Engineer: The starting design is an antibody Fv against the bacterial ribonuclease VapC. How does it sit?

Target: MAFLFDTDAVSEALKRRPEPAYLEWLARVPRDEQYASAVTIGEMYRGAFRTDDRRHLVNIEERVLTTITVLPYDTAVARVYGDLHAQLGASNSLIADADLQIAATAVHHGLRLVTGNLKHFARVPGLLVERILAAVKTRP

Starting design: VH: QVQLQQSGAELVKPGASVKLSCKASGYTITNDDMNWVRQRPEQGLEWIGWIHAKYGNIQYNEKFKGKATLTTDTSSSTAYMQLSRLTSEDSAVYFCARVRLPNMTTYWGQGTLVTVSA VL: DIVMTQSPATLSVTPGDRVSLSCRASQSIEDGVHWYQQKSHESPRLLIKYATTRASGIPSRFSGSGSGSDFTLSINSVEPEDVGVYYCQNGLFGPITFGAGTKLELK

This is the structural model for those sequences.
């Protein structure tokens, strides 16, 4: 199963102390099954340039781009975005544009979205979602 | 007004396969996930999976992987579920349902009774 | 998978009673619970979405409450036509799961 990592999922792996259960799960995912949207990379670059913090730029270019395959936001994905936007707008369920563009990338490519924001993405039709980041399953 | 019309009852032998249909009218099948749910006699509801007719994405309940195969035909506005290698434990009513979050208006088909008998 | 636990399994009532049906999720699902009514030989019908919001056409005697992992469906004054089985559903996380149901019957 191949995965698309949203901005929070990519950022979690870069934290000083990432959630251990997430790292253990991530270690089992083959590198060629790990994807990110160009929209996610754009959000990360925006943050890096807004703060003018070189450490963030180095993290993107030396850690993120070397480990994850980045999928383009092309016209095929844009068409899916427009369709989902119309559907969610009609049901008064819109989410932020960047998030919906990431979701459209996942829907178009049949990828499972890794996100910490399950509530947001649960409303998107056709989207497969991976829960690992959002919650730790607890058995009584 | 949305309606989900399911195919008629099936009486089949163990080991056989059956293909159930769910025809949608009153809405565009391509705009939402179609769910399938099993209800065995005197038991509760078990979710089988969903399929998105336009994008073809599918999620199965792990229990039903290899048992159920979901497909759609958008030109006829029909969703299908094929059940394979049937046993008596598969005897149940099978529903199709539109239950997508958020702001969903749910619609359930009338159910299809499948009886697996030697 | 999130396990949805409903109680009681059966509830015997008299018309006019106020009743409460419990549903507990094995982990927090915020407000992502939906409630269904299934009458004998019928398909399920949505009653409550997102823990508290009545679906279109559902009488005001039905209400939902709760958040996190503990949810309640209430019927303010039971009517004879309310006989049936009531299911809660996890609609937020992972695979969709249903509770085992609470059967509402008349004494």
């Amino acid at each position: 199963m191949a995965f698309l990592f949203d901005t929070d999922a990519v950022s979690e792996a870069l934290k000083r102390r990432p959630e251990p259960a997430y790292l253990e799960w991530l270690a089992r995912v083959p590198r060629d099954e790990q994807y990110a949207s160009a929209v996610t990379i754009g959000e990360m670059y925006r943050g890096a340039f807004r703060t003018d913090d070189r450490r963030h730029l180095v993290n993107i270019e030396e850690r993120v781009l070397t480990t994850i395959t980045v999928l383009p936001y092309d016209t095929a994905v844009a068409r899916v975005y427009g369709d989902l936007h119309a559907q969610l707008g009609a049901s008064n369920s819109l989410i932020a544009d960047a998030d919906l563009q990431i979701a459209a990338t996942a829907v178009h490519h049949g990828l499972r979205l890794v996100t910490g924001n399950l509530k947001h993405f649960a409303r998107v039709p056709g989207l497969l979602v991976e829960r690992i980041l959002a919650a730790v399953k607890t058995r009584p | 007004q949305v309606q989900l019309q399911q195919s008629g009852a099936e009486l089949v032998k163990p080991g056989a396969s059956v293909k159930l249909s769910c025809k949608a009218s009153g809405y565009t099948i391509t705009n939402d996930d179609m769910n399938w749910v099993r209800q065995r006699p005197e038991q509760g509801l078990e979710w089988i999976g969903w399929i998105h007719a336009k994008y073809g994405n599918i999620q199965y309940n792990e229990k039903f992987k290899g048992k159920a195969t979901l497909t759609t035909d958008t030109s006829s506005s029909t969703a299908y579920m094929q059940l394979s290698r049937l046993t008596s434990e598969d005897s149940a009513v099978y529903f199709c349902a539109r239950v997508r979050l958020p702001n969903m208006t749910t619609y359930w088909g009338q159910g299809t009774l499948v009886t697996v008998s030697a | 998978d999130i396990v949805m636990t409903q109680s009681p399994a059966t509830l015997s009532v008299t018309p006019g009673d106020r009743v409460s049906l419990s549903c507990r999720a094995s982990q927090s699902i915020e407000d992502g619970v939906h409630w269904y009514q299934q009458k004998s030989h019928e398909s399920p019908r949505l009653l409550i979405k997102y823990a508290t919001t009545r679906a279109s056409g559902i009488p005001s005697r039905f209400s939902g409450s709760g958040s996190g992992s503990d949810f309640t469906l209430s019927i303010n004054s039971v009517e004879p036509e309310d006989v049936g089985v009531y299911y809660c559903q996890n609609g937020l996380f992972g695979p969709i799961t249903f509770g085992a149901g609470t059967k509402l019957e008349l004494k």

Analyst: Every structure and binding verdict here comes from computation, not experiment. Numbering is sequential along each chain. Heavy CDR-H2 covers the target's Pro125 to Leu128 and reaches its helical Val80, Asp83 and Val107. The light chain meets target Leu118, Lys119 and Arg131.

Engineer: What does light Ile96Tyr do?

Analyst: Predicted affinity increases, making this candidate the incumbent. Neither side chain at this CDR-L3 position steadily touches the target. Heavy Leu101 gains packing on target Pro125, and light Asp31 on target Lys119, so the benefit may be indirect.

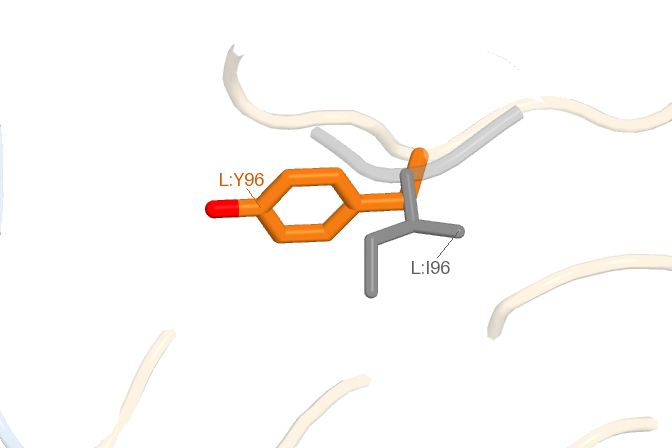
Light Ile96Tyr has no target residue near enough to draw; close-ups show old side chains gray, new ones orange and the target blue. In every panel, a dashed line is a polar contact in that particular model; the text counts only contacts that most of the models share.

Engineer: And heavy Lys54Arg with light Tyr50Phe?

Analyst: Expect a weaker binder; the incumbent stays. In CDR-H2, arginine keeps the salt bridge to target Asp83 but loses lysine's packing there. In CDR-L2, phenylalanine only grazes target Arg123, which tyrosine rests against. Heavy Pro102 also leaves target Ser93. Either change could be responsible.

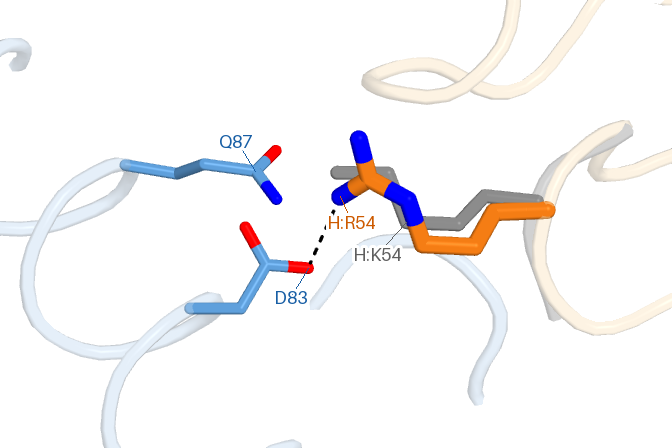
Heavy Lys54Arg with target Asp83 and Gln87.

Engineer: What about light Phe93Val?

Analyst: This is expected to be a stronger binder and becomes the incumbent. The CDR-L3 valine keeps phenylalanine's contacts with target Leu118 and Arg131 and adds Val129. A compact, branched side chain probably fits this largely hydrophobic patch better.

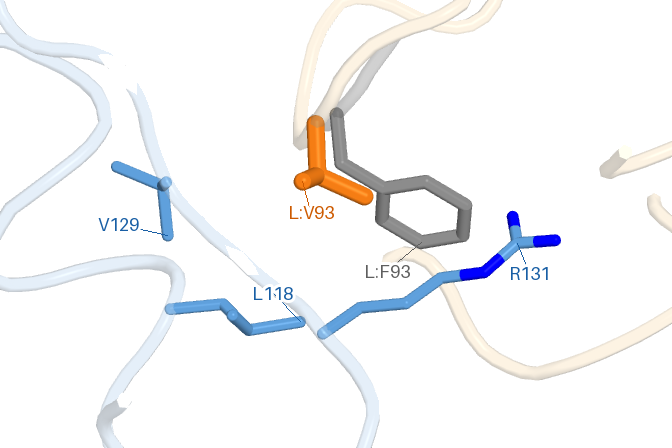
Light Phe93Val with target Leu118, Val129 and Arg131.

Engineer: How does heavy Leu101Gln fare?

Analyst: Predicted affinity decreases, so leucine stays. It packs from CDR-H3 against target Arg123 and Pro125, whereas glutamine just brushes Pro125. Light Tyr50 loses target Arg123 too. A polar amide seems a poorer partner for proline's ring and arginine's hydrocarbon stem.

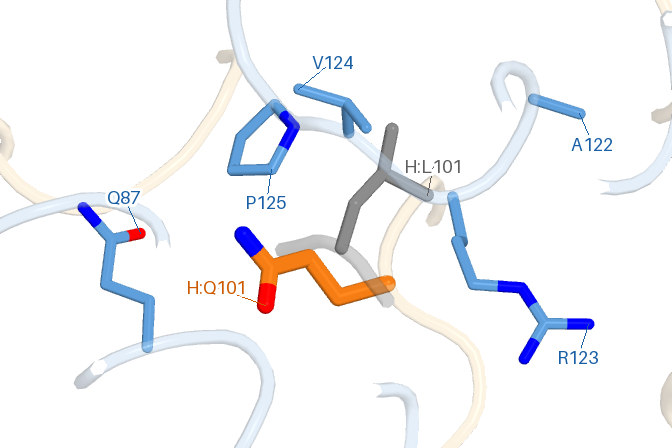
Heavy Leu101Gln with target Gln87 and Ala122 to Pro125.

Engineer: Heavy Asp33Leu together with heavy Tyr55Ser?

Analyst: The prediction is a much weaker binder, and both are dropped. Asp33, in CDR-H1, lightly touches target Gly126. Tyr55, in CDR-H2, packs against target Val80, Leu84 and Val107 and hydrogen-bonds to Asp83 and Gln87. Serine is probably too small to do that, but the candidate has no reliable pose, and the two effects cannot be separated.

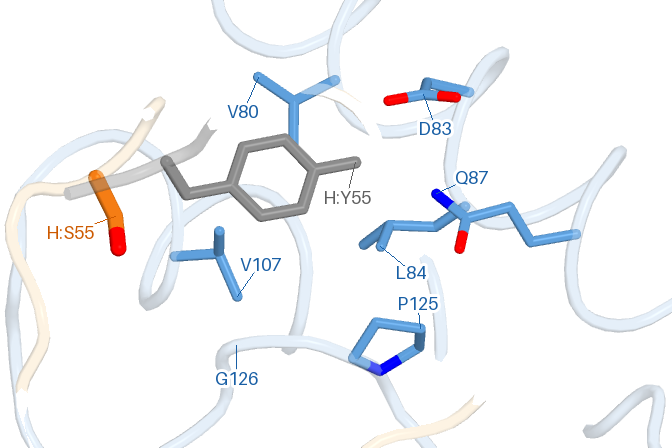
Heavy Tyr55Ser with target residues including Val80, Asp83, Leu84 and Val107.

Engineer: What comes of heavy Thr105Ser with light Tyr50Trp?

Analyst: Predicted affinity increases, and both enter the incumbent. Heavy position 105, in CDR-H3, has no stable target contact either way. The broader tryptophan keeps target Arg123 and adds Ala122, although light Leu92 loses target Lys119. That extra coverage may help, but neither change appears alone.

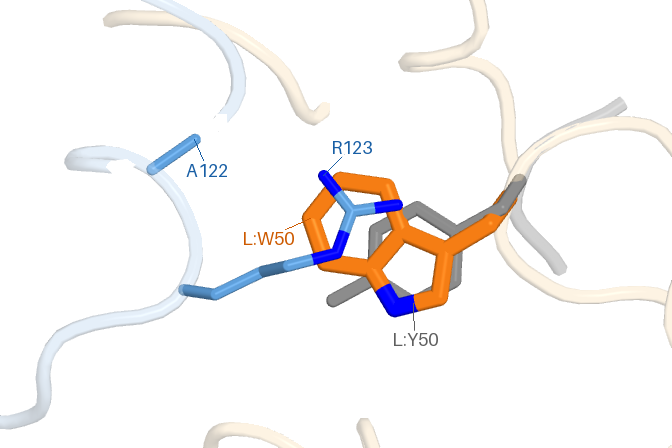
Light Tyr50Trp with target Ala122 and Arg123.

Engineer: Heavy Asp33Tyr?

Analyst: Predicted affinity decreases sharply, so aspartate remains. In the incumbent it hydrogen-bonds to the backbone of target Gly126; with tyrosine, no dependable pose emerges. This spot plausibly needs a short polar side chain, which would also fit the leucine candidate's result.

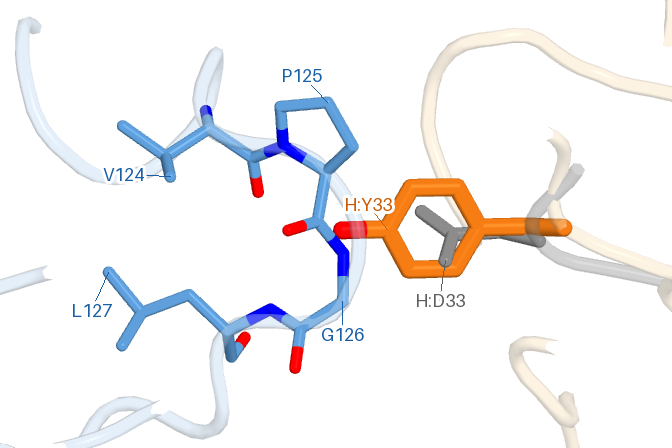
Heavy Asp33Tyr, overlaid on the incumbent's pose, with target Val124 to Leu127.

Engineer: What happens with light Glu30Ala?

Analyst: A far weaker binder is expected, and glutamate is kept. This CDR-L1 residue only skims target Leu118 and Lys119, yet the alanine candidate cannot be placed with confidence. The contacts don't explain so large a drop; lost attraction to the lysine is one possibility.

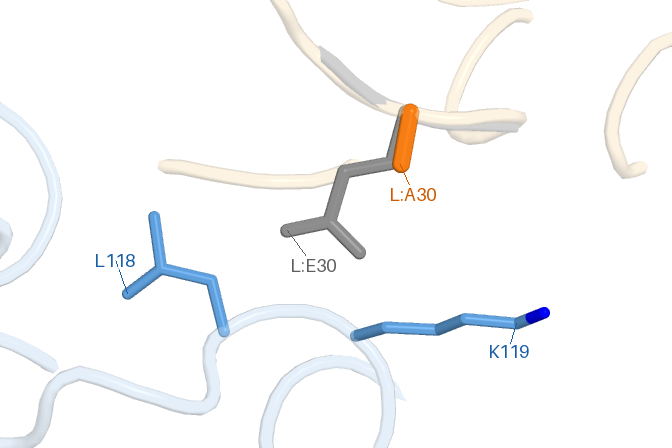
Light Glu30Ala, overlaid on the incumbent's pose, with target Leu118 and Lys119.

Engineer: And heavy Asn31Asp with heavy His52Trp?

Analyst: Predicted affinity decreases greatly, leaving the incumbent in place. Asn31, in CDR-H1, grazes target Gln87, while His52, in CDR-H2, lies against target Pro125 and Gly126. The candidate's pose is uncertain. Tryptophan may crowd that loop, though the added charge could also matter.

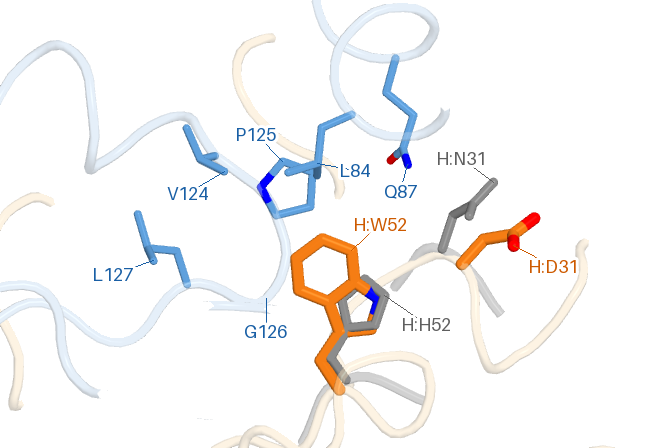
Heavy His52Trp and Asn31Asp, overlaid on the incumbent's pose, with target Leu84, Gln87 and Val124 to Leu127.

Engineer: How about heavy Arg100Asn with light Gln27Gly?

Analyst: The pair gives an expected stronger binder and is carried forward. In CDR-H3, asparagine brushes target Ser91, where arginine has no steady contact. In CDR-L1, glycine gives up a hydrogen bond to target Arg131.

Elsewhere, heavy Pro102 gains a backbone hydrogen bond to target Ser93 and trades packing on Ser91 for Pro125. Heavy Asn31 settles against target Gln87, while heavy Tyr55 loses target Leu84 and heavy Leu101 loses target Pro125. CDR-H3 may seat better, but neither change can take the credit alone.

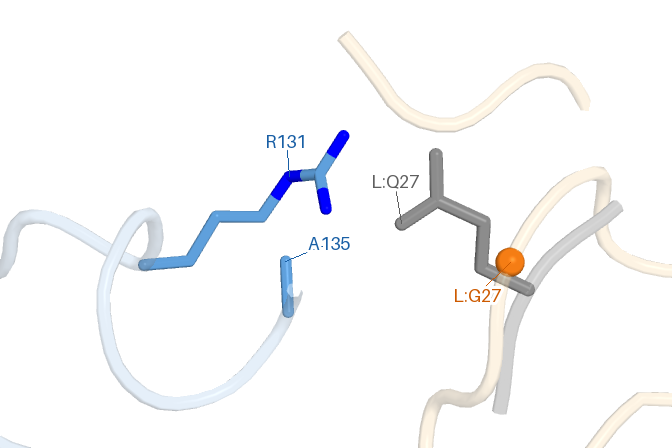
Light Gln27Gly with target Arg131 and Ala135.

Engineer: Heavy Tyr55Arg with heavy Ile58Asp?

Analyst: This candidate is predicted to be a much weaker binder and is set aside. Arginine keeps target Val80 and turns the Asp83 hydrogen bond into a salt bridge, but loses Val107. Position 58, also in CDR-H2, skims target Leu128 either way. Light Trp50 loses target Arg123 and light Val93 loses target Leu118, though light Asp31 gains packing on target Lys119. The salt bridge apparently cannot offset the pair's costs.

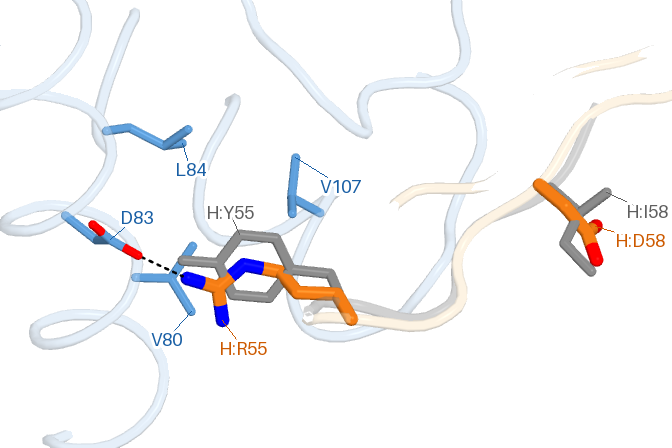
Heavy Tyr55Arg and Ile58Asp with target Val80, Asp83, Leu84 and Val107.

Engineer: What does light Asp31Thr do?

Analyst: Predicted affinity decreases steeply, so aspartate stays. It forms a salt bridge from CDR-L1 to target Lys119, which neutral threonine cannot do, and no trustworthy pose remains. That charge pair probably anchors the light chain.

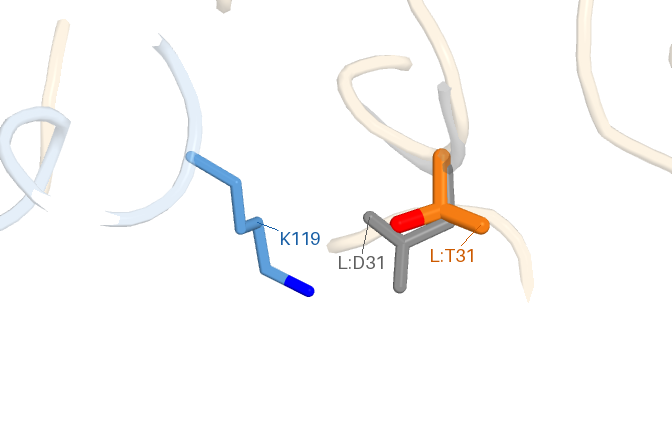
Light Asp31Thr, overlaid on the incumbent's pose, with target Lys119.

Engineer: And heavy Lys54Glu with light Leu92Asp?

Analyst: Expect a far weaker binder; neither is kept. Heavy Lys54 pairs with target Asp83, which glutamate would likely repel. Light Leu92, in CDR-L3, packs against target Leu118 and Lys119, and aspartate offers less hydrophobic surface. Either could explain why the pose becomes unreliable.

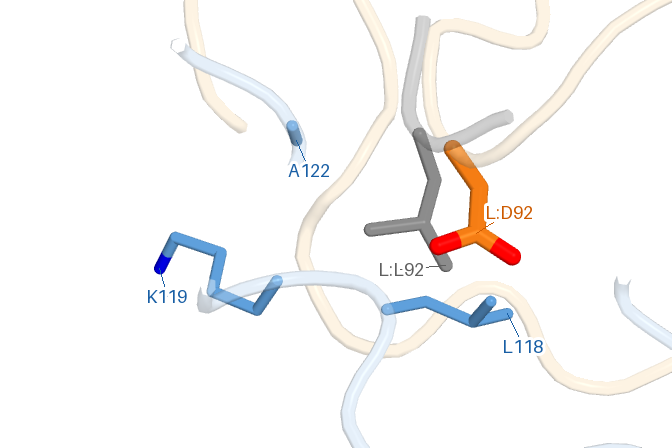
Light Leu92Asp, overlaid on the incumbent's pose, with target Leu118, Lys119 and Ala122.

Engineer: Heavy Asn57Tyr with light Asp31Gly?

Analyst: Predicted affinity decreases markedly, and the incumbent holds. Heavy Asn57, in CDR-H2, hydrogen-bonds to the backbones of target Val107 and Gly126, and light Asp31 pairs with target Lys119. The candidate has no convincing pose. Given the threonine result, losing the aspartate might be enough, so tyrosine's share is unclear.

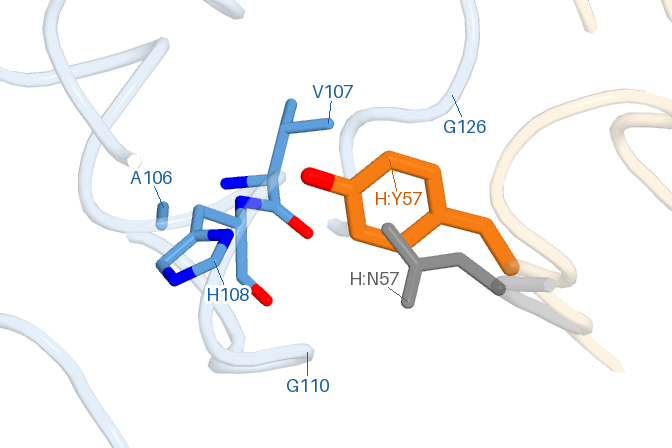
Heavy Asn57Tyr, overlaid on the incumbent's pose, with target Ala106 to His108, Gly110 and Gly126.

Engineer: What about heavy Tyr55Lys with heavy Asn57Gly?

Analyst: A much weaker binder is predicted, and both are discarded. Lysine lacks the ring that rests on target Val80 and Val107, and glycine lacks the amide that bonds to the target backbone. Both losses may count, but no pose is firm enough to tell.

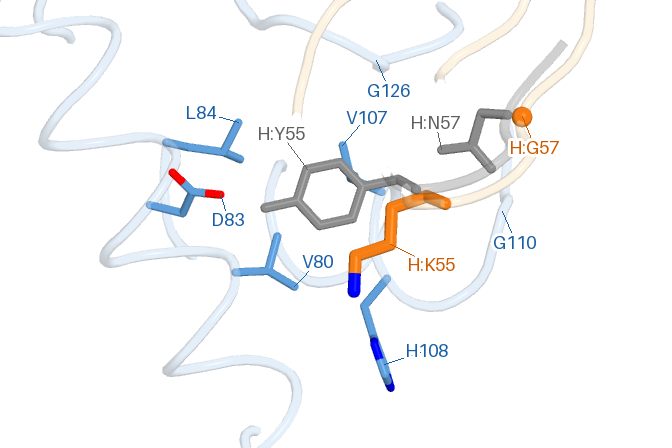
Heavy Tyr55Lys and Asn57Gly with target residues including Val80, Asp83, Val107 and Gly126.

Engineer: Which design is best overall?

Analyst: The incumbent, carrying heavy Arg100Asn and Thr105Ser with light Gln27Gly, Tyr50Trp, Phe93Val and Ile96Tyr. It is expected to be a far stronger binder than the start, and its interface is modelled with confidence.

Final design: VH: QVQLQQSGAELVKPGASVKLSCKASGYTITNDDMNWVRQRPEQGLEWIGWIHAKYGNIQYNEKFKGKATLTTDTSSSTAYMQLSRLTSEDSAVYFCARVNLPNMSTYWGQGTLVTVSA VL: DIVMTQSPATLSVTPGDRVSLSCRASGSIEDGVHWYQQKSHESPRLLIKWATTRASGIPSRFSGSGSGSDFTLSINSVEPEDVGVYYCQNGLVGPYTFGAGTKLELK

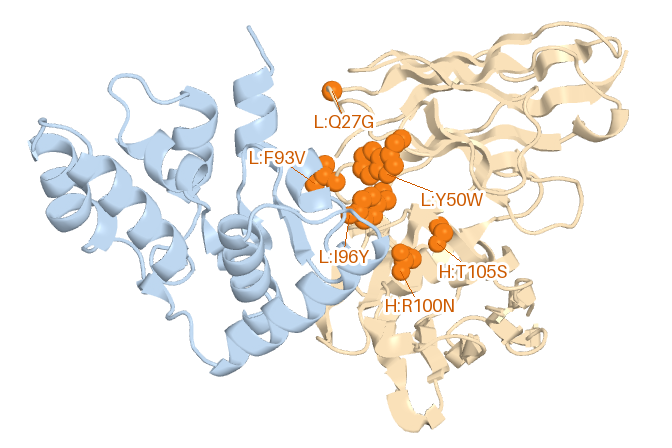
The final complex, with the target pale blue, the binder pale orange and side chains that differ from the start as orange spheres.

Engineer: So what does this target want from a binder?

Analyst: The predictions favor short polar residues, heavy Asp33 and Asn57, against the backbone around target Gly126, with heavy Trp50 and His52 covering that stretch. They favor complementary charges, heavy Lys54 at target Asp83 and light Asp31 at target Lys119, and keeping light Glu30. Heavy Tyr55 supplies both a ring for the target's valines and a hydrogen bond to its Asp83.

Nonpolar packing suits heavy Leu101 and light Trp50 at target Arg123, heavy Pro102 at target Pro125, and light Leu92 and the compact Val93 around target Leu118. The evidence for heavy positions 52, 54, 55 and 57 and light 50 and 92 comes only from paired changes, and heavy Trp50 and Pro102 are never varied. The predictions argue against bulk beside target Gly126, removing or reversing those charges, and putting polar side chains in place of the hydrophobic ones.